# Substitutions in a nanobody directed at a DUF35 domain-containing protein

The target was a DUF35 domain-containing protein from *Mycolicibacterium thermoresistibile*.

Target sequence: MMVDLDARHFSPAARGELWLPRCPRCHRWWWYPTEFGPCCASGYEWVEVPASGHVFTTTEVHRRFVDDFEIPYRVGLVIPDAAPEIRLVVRFRGRPQVGTPVRLDGVATTGAGSALVFAPA

Starting nanobody, numbered sequentially rather than by an antibody scheme: QVQLVESGGGLVQAGDSLRLSCAASGRTSSHLGDGWFRQALGKEREFVAVIRSSSGSTYYTDSVKGRFTISRDNAKNTVYLQMNSLKPEDTAVYYCARLLGLTLDPSHWVNDAGYWGQGTQVTVSS

Predicted starting complex, target first:
Amino acid sequence: MMVDLDARHFSPAARGELWLPRCPRCHRWWWYPTEFGPCCASGYEWVEVPASGHVFTTTEVHRRFVDDFEIPYRVGLVIPDAAPEIRLVVRFRGRPQVGTPVRLDGVATTGAGSALVFAPA
Amino acid sequence: QVQLVESGGGLVQAGDSLRLSCAASGRTSSHLGDGWFRQALGKEREFVAVIRSSSGSTYYTDSVKGRFTISRDNAKNTVYLQMNSLKPEDTAVYYCARLLGLTLDPSHWVNDAGYWGQGTQVTVSS
Repeated sequence: MMVDLDARHFSPAARGELWLPRCPRCHRWWWYPTEFGPCCASGYEWVEVPASGHVFTTTEVHRRFVDDFEIPYRVGLVIPDAAPEIRLVVRFRGRPQVGTPVRLDGVATTGAGSALVFAPA
Repeated sequence: QVQLVESGGGLVQAGDSLRLSCAASGRTSSHLGDGWFRQALGKEREFVAVIRSSSGSTYYTDSVKGRFTISRDNAKNTVYLQMNSLKPEDTAVYYCARLLGLTLDPSHWVNDAGYWGQGTQVTVSS
């Protein structure tokens, strides 16, 4: 079965909940999950974690890659507090600096897909 | 980091009530819920009741629904388990826990605890 990220990840995120996949046997976090499962099981367990993390990288985009985003906009990687081995690709609200705490603040959905939005904590 | 201290256990007769308390102290950190778990002799530790930190929503294992109530006093940083209509089958060591995650399947919530109390014995005689 294909992993349904809209149901497991993005719909919950729109209501402020951060859900992440991990191996049910060794509890290692995975991103992105595949239909073949993690390292030692055939599927993932989905776990709600605190909707917080810190900025790993950030940059400002000045070219229009996504028609529905106002330019310039900020994107980057967040390390979730509960899952330090993964990096989430996100859009940033405001201008948080590398290493600073951030918190999930919704989902930006376009014709090209969905992205988590994180804001300064 | 966080220290959890249970109190309120004891020996009671079937039909009696007990109220367990779990006082949390130490450095504040993000968590999703607080809960009570129990371990009967020769059994694995199991979920009893959980209260979500954000919404206050409560969840109970089937065998205690309608009899046990979990509640939280945020001002005292304390979680309670009111146990009514106690049965001999409720005999166990009761542990409070702070849950750092919440797996979709509640039978796995024992693995989501980041901090545990020392446990308090509850014994229900017939």

All structures, and all verdicts on how a substitution affected binding, came from computation rather than measurement.

## CDR1 and CDR3 along the target's strands

The first candidate combined Leu32→Met in CDR1 with Leu102→Asn in CDR3 and was predicted to bind more weakly than the starting design, which served as the reference. Leu32 had rested against target Glu48, Val49 and Pro50, while Leu102 made a backbone-to-backbone hydrogen bond with Glu48. The candidate could not be placed reliably on the target, so the fate of these contacts was unknown.

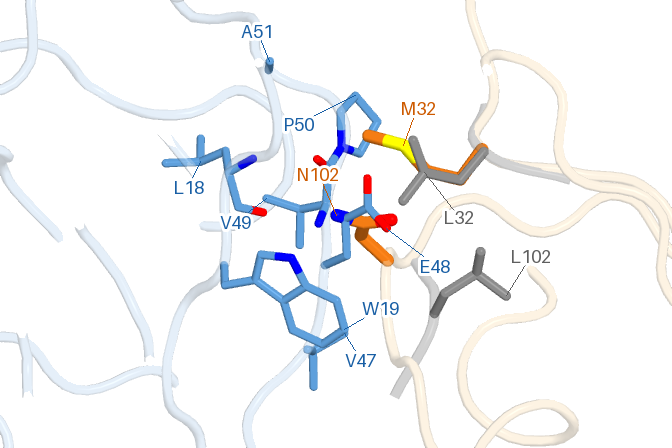
Leu102→Asn and Leu32→Met laid onto the earlier pose near target Val47 to Pro50, with old side chains gray, new ones orange and target residues blue. Dashes in these pictures mark polar contacts in a single prediction; the text counts only contacts that most of the models share.

With Leu100→Ile and Asn111→Gln, both in CDR3, predicted affinity was lower. Leu100 had only grazed target Val49 and Pro50, and Asn111 had lain against target His27. Both substitutions preserved chemical character, so shape or length may have mattered, but no dependable pose emerged to test this.

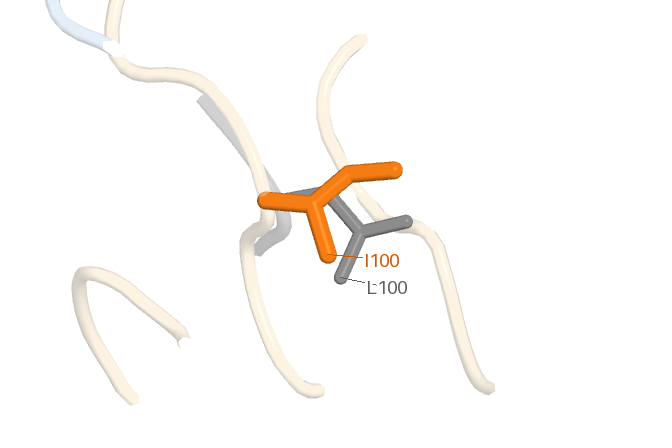
Leu100→Ile, with no target residue close enough to be drawn.

Leu32→Phe together with Leu104→Phe gave a candidate predicted to bind more weakly. In the reference, Leu104 of CDR3 leaned on target Trp19 and hydrogen-bonded through its backbone to that of Trp46. An aromatic ring may have been too bulky here or at position 32, although the modelled complex was too uncertain to show a clash.

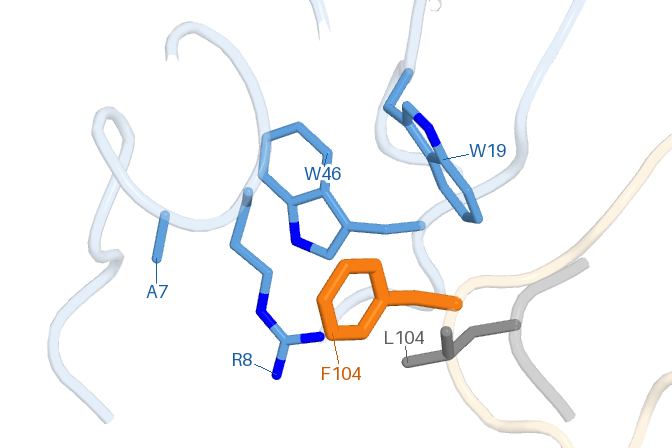
Leu104→Phe beside target Arg8, Trp19 and Trp46.

Ser30→Asp in CDR1 left predicted affinity essentially unchanged. Aspartate kept serine's contact with target Pro50 and added a salt bridge to target Arg103, while the nanobody's Arg52 gained one to target Glu17. Exposed charge pairs often barely repay the cost of displacing water, which may explain the neutral result. The starting design remained the reference.

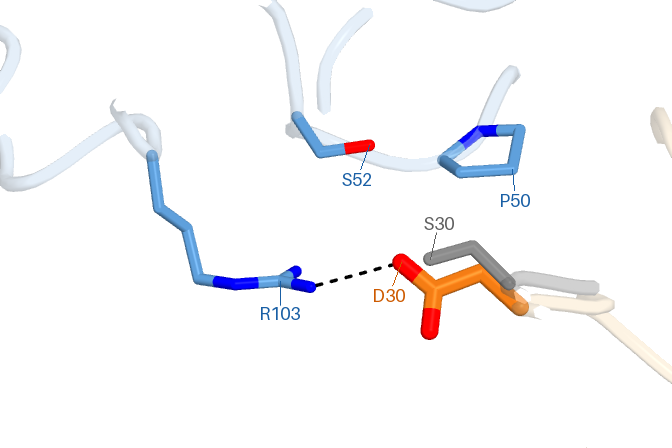
Ser30→Asp with target Pro50, Ser52 and Arg103.

A candidate carrying Ser30→Gly and Gly101→Asp had lower predicted affinity, and its position on the target was unresolved. Glycine removed the side chain that had met target Pro50. In CDR3, Gly101 had brushed target Val47 and Glu48, so an aspartate there might have been crowded or repelled.

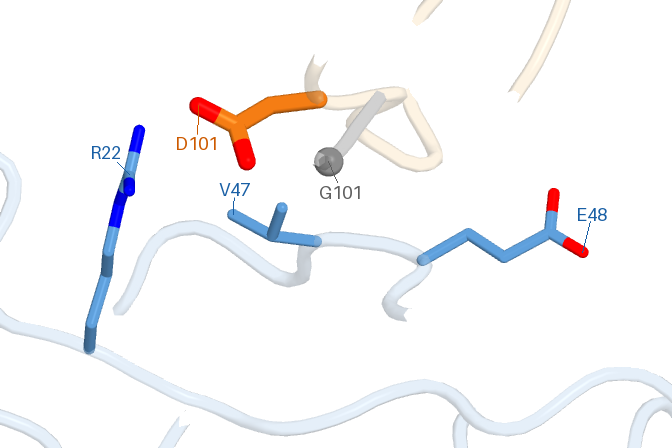
Gly101→Asp near target Arg22, Val47 and Glu48.

The CDR3 pair Thr103→Val and Asp112→Thr was predicted to bind more weakly and yielded no trustworthy pose. Thr103 had hydrogen-bonded to target Arg22 and lain against Glu45 and Val47, while Asp112 formed a salt bridge with the same arginine. Valine lacks the hydroxyl and threonine the charge, so Arg22 may have been left without adequate polar partners.

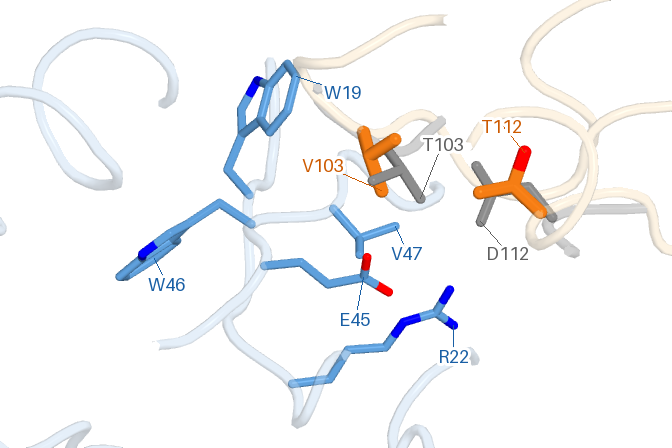
Thr103→Val and Asp112→Thr near target Arg22, Glu45 and Val47.

Leu102→Phe alone lowered predicted affinity and left the binding orientation in doubt. Leucine's hydrogen bond to target Glu48 used only backbone atoms, which phenylalanine also has, so that contact did not explain the result. Together with the earlier asparagine candidate, it hinted that a medium-sized aliphatic side chain helped to hold this stretch of CDR3 in shape.

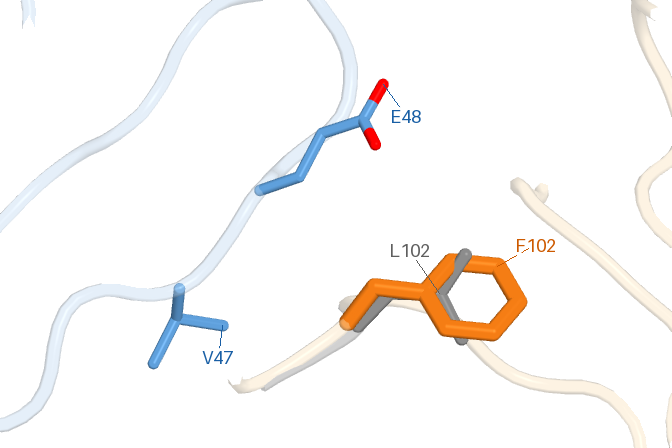
Leu102→Phe beside target Val47 and Glu48.

Predicted affinity was also lower for Ser30→Thr with Asn111→Ser. Threonine added a methyl group where serine had met target Pro50, and the shorter residue at 111 may not have reached target His27. Without a credible model of the complex, neither effect could be confirmed.

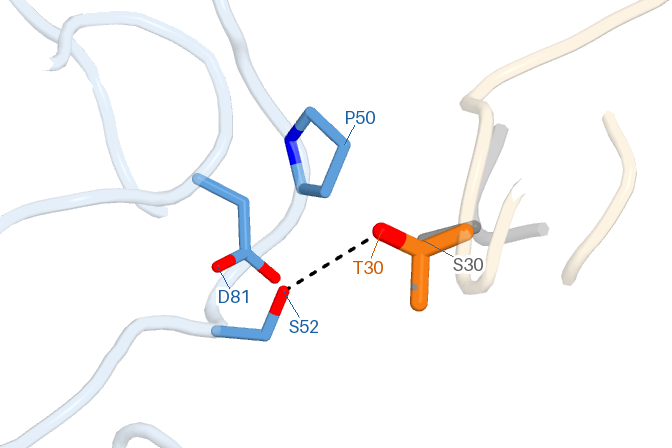
Ser30→Thr with target Pro50, Ser52 and Asp81.

## CDR2 and the middle of CDR3

Arg52→Gln in CDR2, combined with Leu104→Ile, led to weaker predicted binding and an ill-defined pose. Neutral glutamine could not reproduce arginine's salt bridge to target Glu48. Isoleucine, which branches close to the backbone, might also have fitted less well where leucine had met target Trp19 and Trp46.

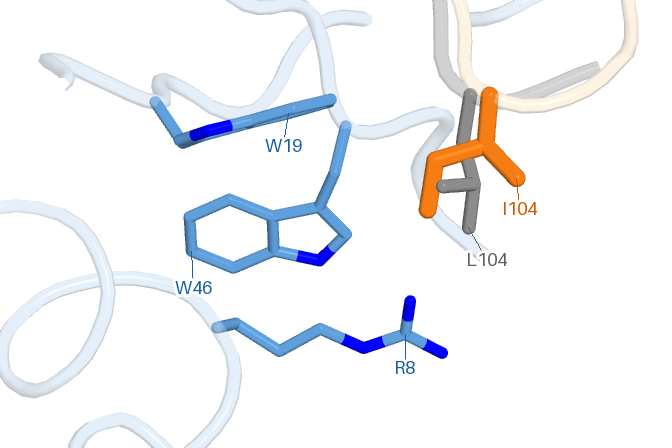
Leu104→Ile laid onto the earlier pose beside target Arg8, Trp19 and Trp46.

Thr103→Pro was predicted to bind far more tightly and became the new reference. Proline kept the contact with target Val47 but gave up threonine's hydrogen bond to Arg22 and its contact with Glu45, so added contacts could not account for the gain. Its ring restricts the backbone and may have favored a loop shape that lets the neighboring nanobody residues, 102 and 104, pair with the target strand.

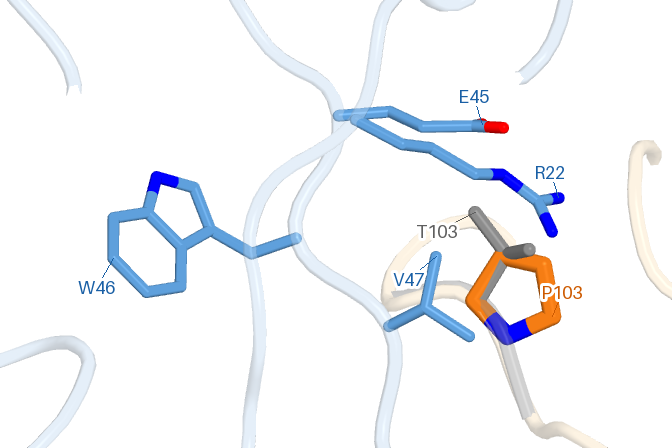
Thr103→Pro with target Arg22, Glu45, Trp46 and Val47.

Pro103→Asn with Asp112→Glu was predicted to bind about as tightly as this reference, which was retained. Asparagine still lay against target Val47 and added a hydrogen bond to Glu45. Glutamate preserved the salt bridge to Arg22, and the nanobody's Leu104 gained contact with Trp46. Proline was therefore not indispensable in this combination, perhaps because the new contacts offset the lost rigidity.

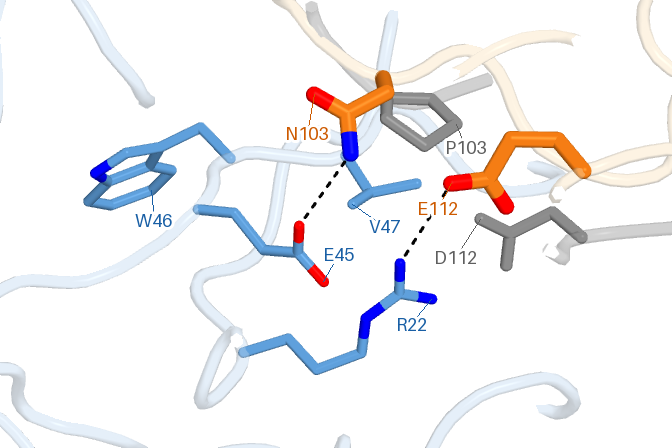
Pro103→Asn and Asp112→Glu near target Arg22, Glu45 and Val47.

## Around target Pro50, Val47 and Glu45

For Ser30→Asp with Gly101→Ala, predicted affinity was higher, and both substitutions were carried forward. Ser30 had only skimmed target Pro50 in the reference, whereas aspartate settled against it and formed a salt bridge with target Arg103. Alanine added a faint contact with Val49 to glycine's light ones with Val47 and Glu48, and may have stiffened CDR3. Ser30→Asp alone had been neutral, but before Pro103 was present, so the gain could not be assigned to either substitution.

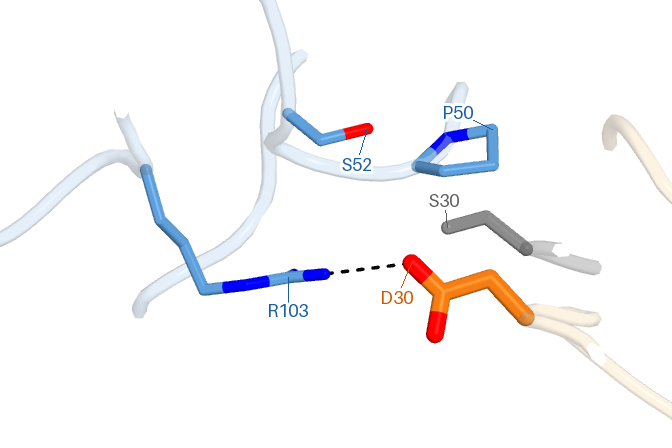
Ser30→Asp with target Pro50, Ser52 and Arg103.

Pro103→Gly was predicted to bind much more weakly, and no convincing complex was obtained. Glycine removed the side chain that had covered target Val47 and gave the backbone far more freedom. Since proline and asparagine had both touched Val47 and both restrict the backbone more than glycine does, either loss could have contributed.

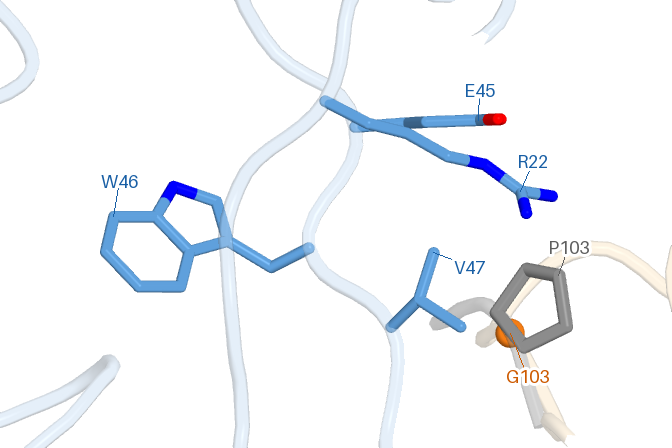
Pro103→Gly near target Arg22, Glu45, Trp46 and Val47.

Asp30→Leu and His108→Ala together reduced predicted affinity. Leucine lost aspartate's salt bridge to target Arg103 and its contact with Pro50, merely grazing the arginine. In CDR3, alanine remained near target Glu45 but could not supply histidine's hydrogen bond. Two charged target residues thus lost polar partners, a plausible cause, although their separate costs were unknown.

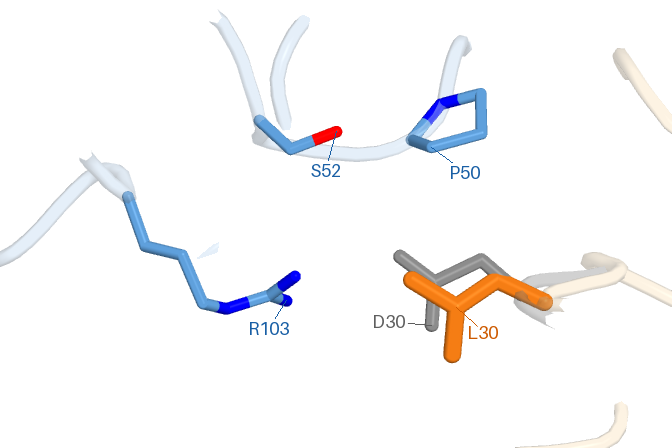
Asp30→Leu with target Pro50, Ser52 and Arg103.

## The target's tryptophans and nearby charged residues

The candidate with His31→Phe in CDR1 and Leu104→Glu was predicted to bind more tightly and replaced the reference. Neither residue at position 31 made lasting contact with the target. Glu104 kept leucine's contact with target Trp19 and the backbone bond to Trp46, while also resting against Trp46, making a further hydrogen bond to its backbone and forming a salt bridge with target Arg8. A flexible carbon stem ending in a charge appeared to suit this site, where aromatic rings adjoin an arginine. An indirect contribution from Phe31 could not be excluded.

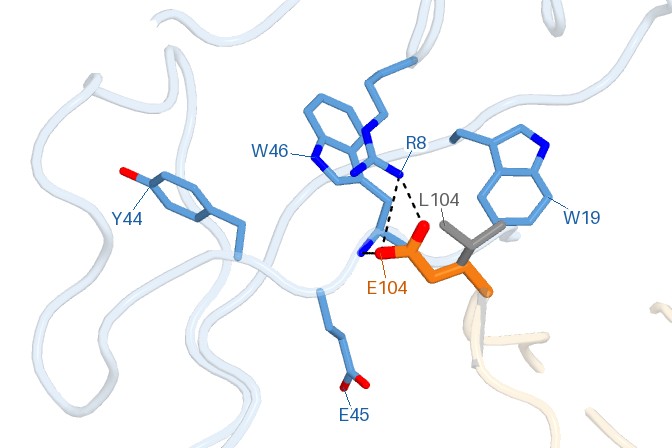
Leu104→Glu with target Arg8, Trp19 and Trp46.

Arg52→Lys with Ser53→Arg, both in CDR2, made no appreciable difference to predicted affinity and was not adopted. Lysine formed salt bridges with target Glu17 and Glu48, where arginine had engaged only Glu48. Position 53 had no persistent contact with the target as either serine or arginine.

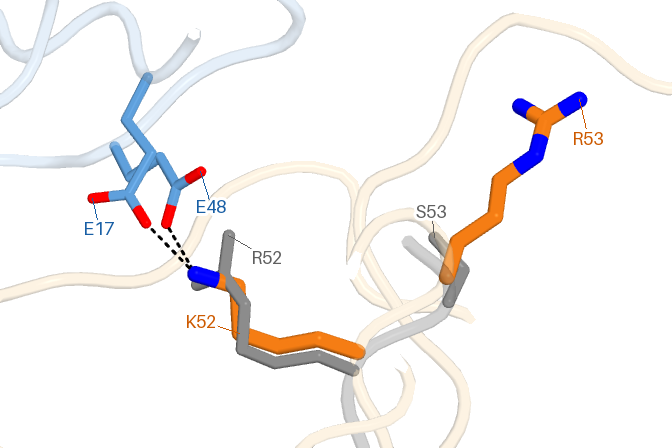
Arg52→Lys and Ser53→Arg near target Glu17 and Glu48.

With Arg52→Lys alone, predicted affinity was again comparable, and the reference stood. Lysine once more reached both target glutamates, with no evident advantage over arginine's bridge to Glu48. This suggested that either positive residue would serve here, and that the arginine at 53 had added little.

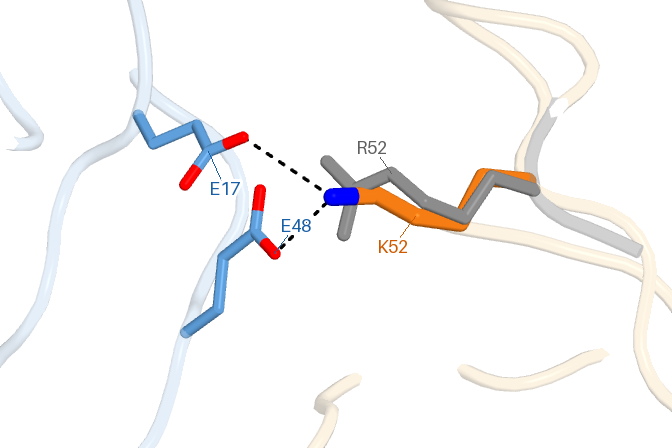
Arg52→Lys with target Glu17 and Glu48.

## The resulting interface

The best design carried Ser30→Asp, His31→Phe, Gly101→Ala, Thr103→Pro and Leu104→Glu. It was predicted to bind far more tightly than the starting nanobody, and its interface was modelled with confidence.

Final sequence: QVQLVESGGGLVQAGDSLRLSCAASGRTSDFLGDGWFRQALGKEREFVAVIRSSSGSTYYTDSVKGRFTISRDNAKNTVYLQMNSLKPEDTAVYYCARLLALPEDPSHWVNDAGYWGQGTQVTVSS

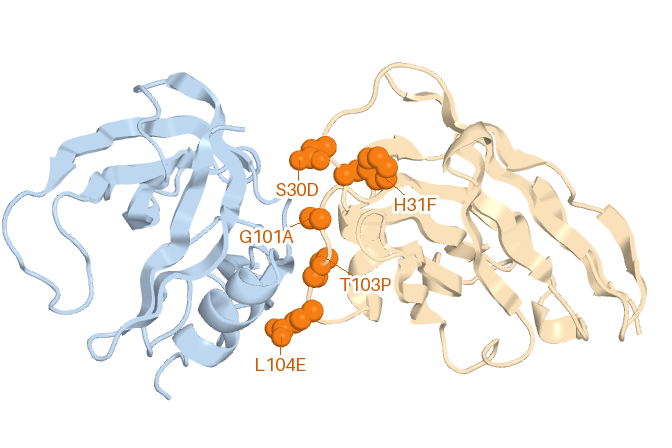
The whole final complex, with the target pale blue, the nanobody pale orange and side chains that differ from the start as orange spheres.

The predictions favored a binder whose CDR3 ran along the target strand from Glu45 to Glu48, secured by backbone hydrogen bonds from nanobody positions 102 and 104. Leucine was preferred at 102. Proline at 103, against target Val47, gave a large predicted gain by itself, and asparagine served comparably when accompanied by Glu112. Position 104 was best filled by glutamate, which could lie against target Trp19 and Trp46 while reaching Arg8.

Around this core, the favored designs offered complementary side chains: aspartate at 30 for target Arg103, arginine or lysine at 52 for Glu48, histidine at 108 for Glu45, and an acidic residue at 112 for Arg22. Leucine at 32 covered target Glu48 to Pro50, and position 101 stayed small and uncharged. Several of these preferences rested on paired substitutions, and an extra salt bridge did not always raise predicted affinity.

The predictions argued most directly against glycine at 103 and phenylalanine at 102. Less certainly, they disfavored aromatic bulk at 32 or 104, an acid at 101, and the removal of polar partners from the target's charged residues.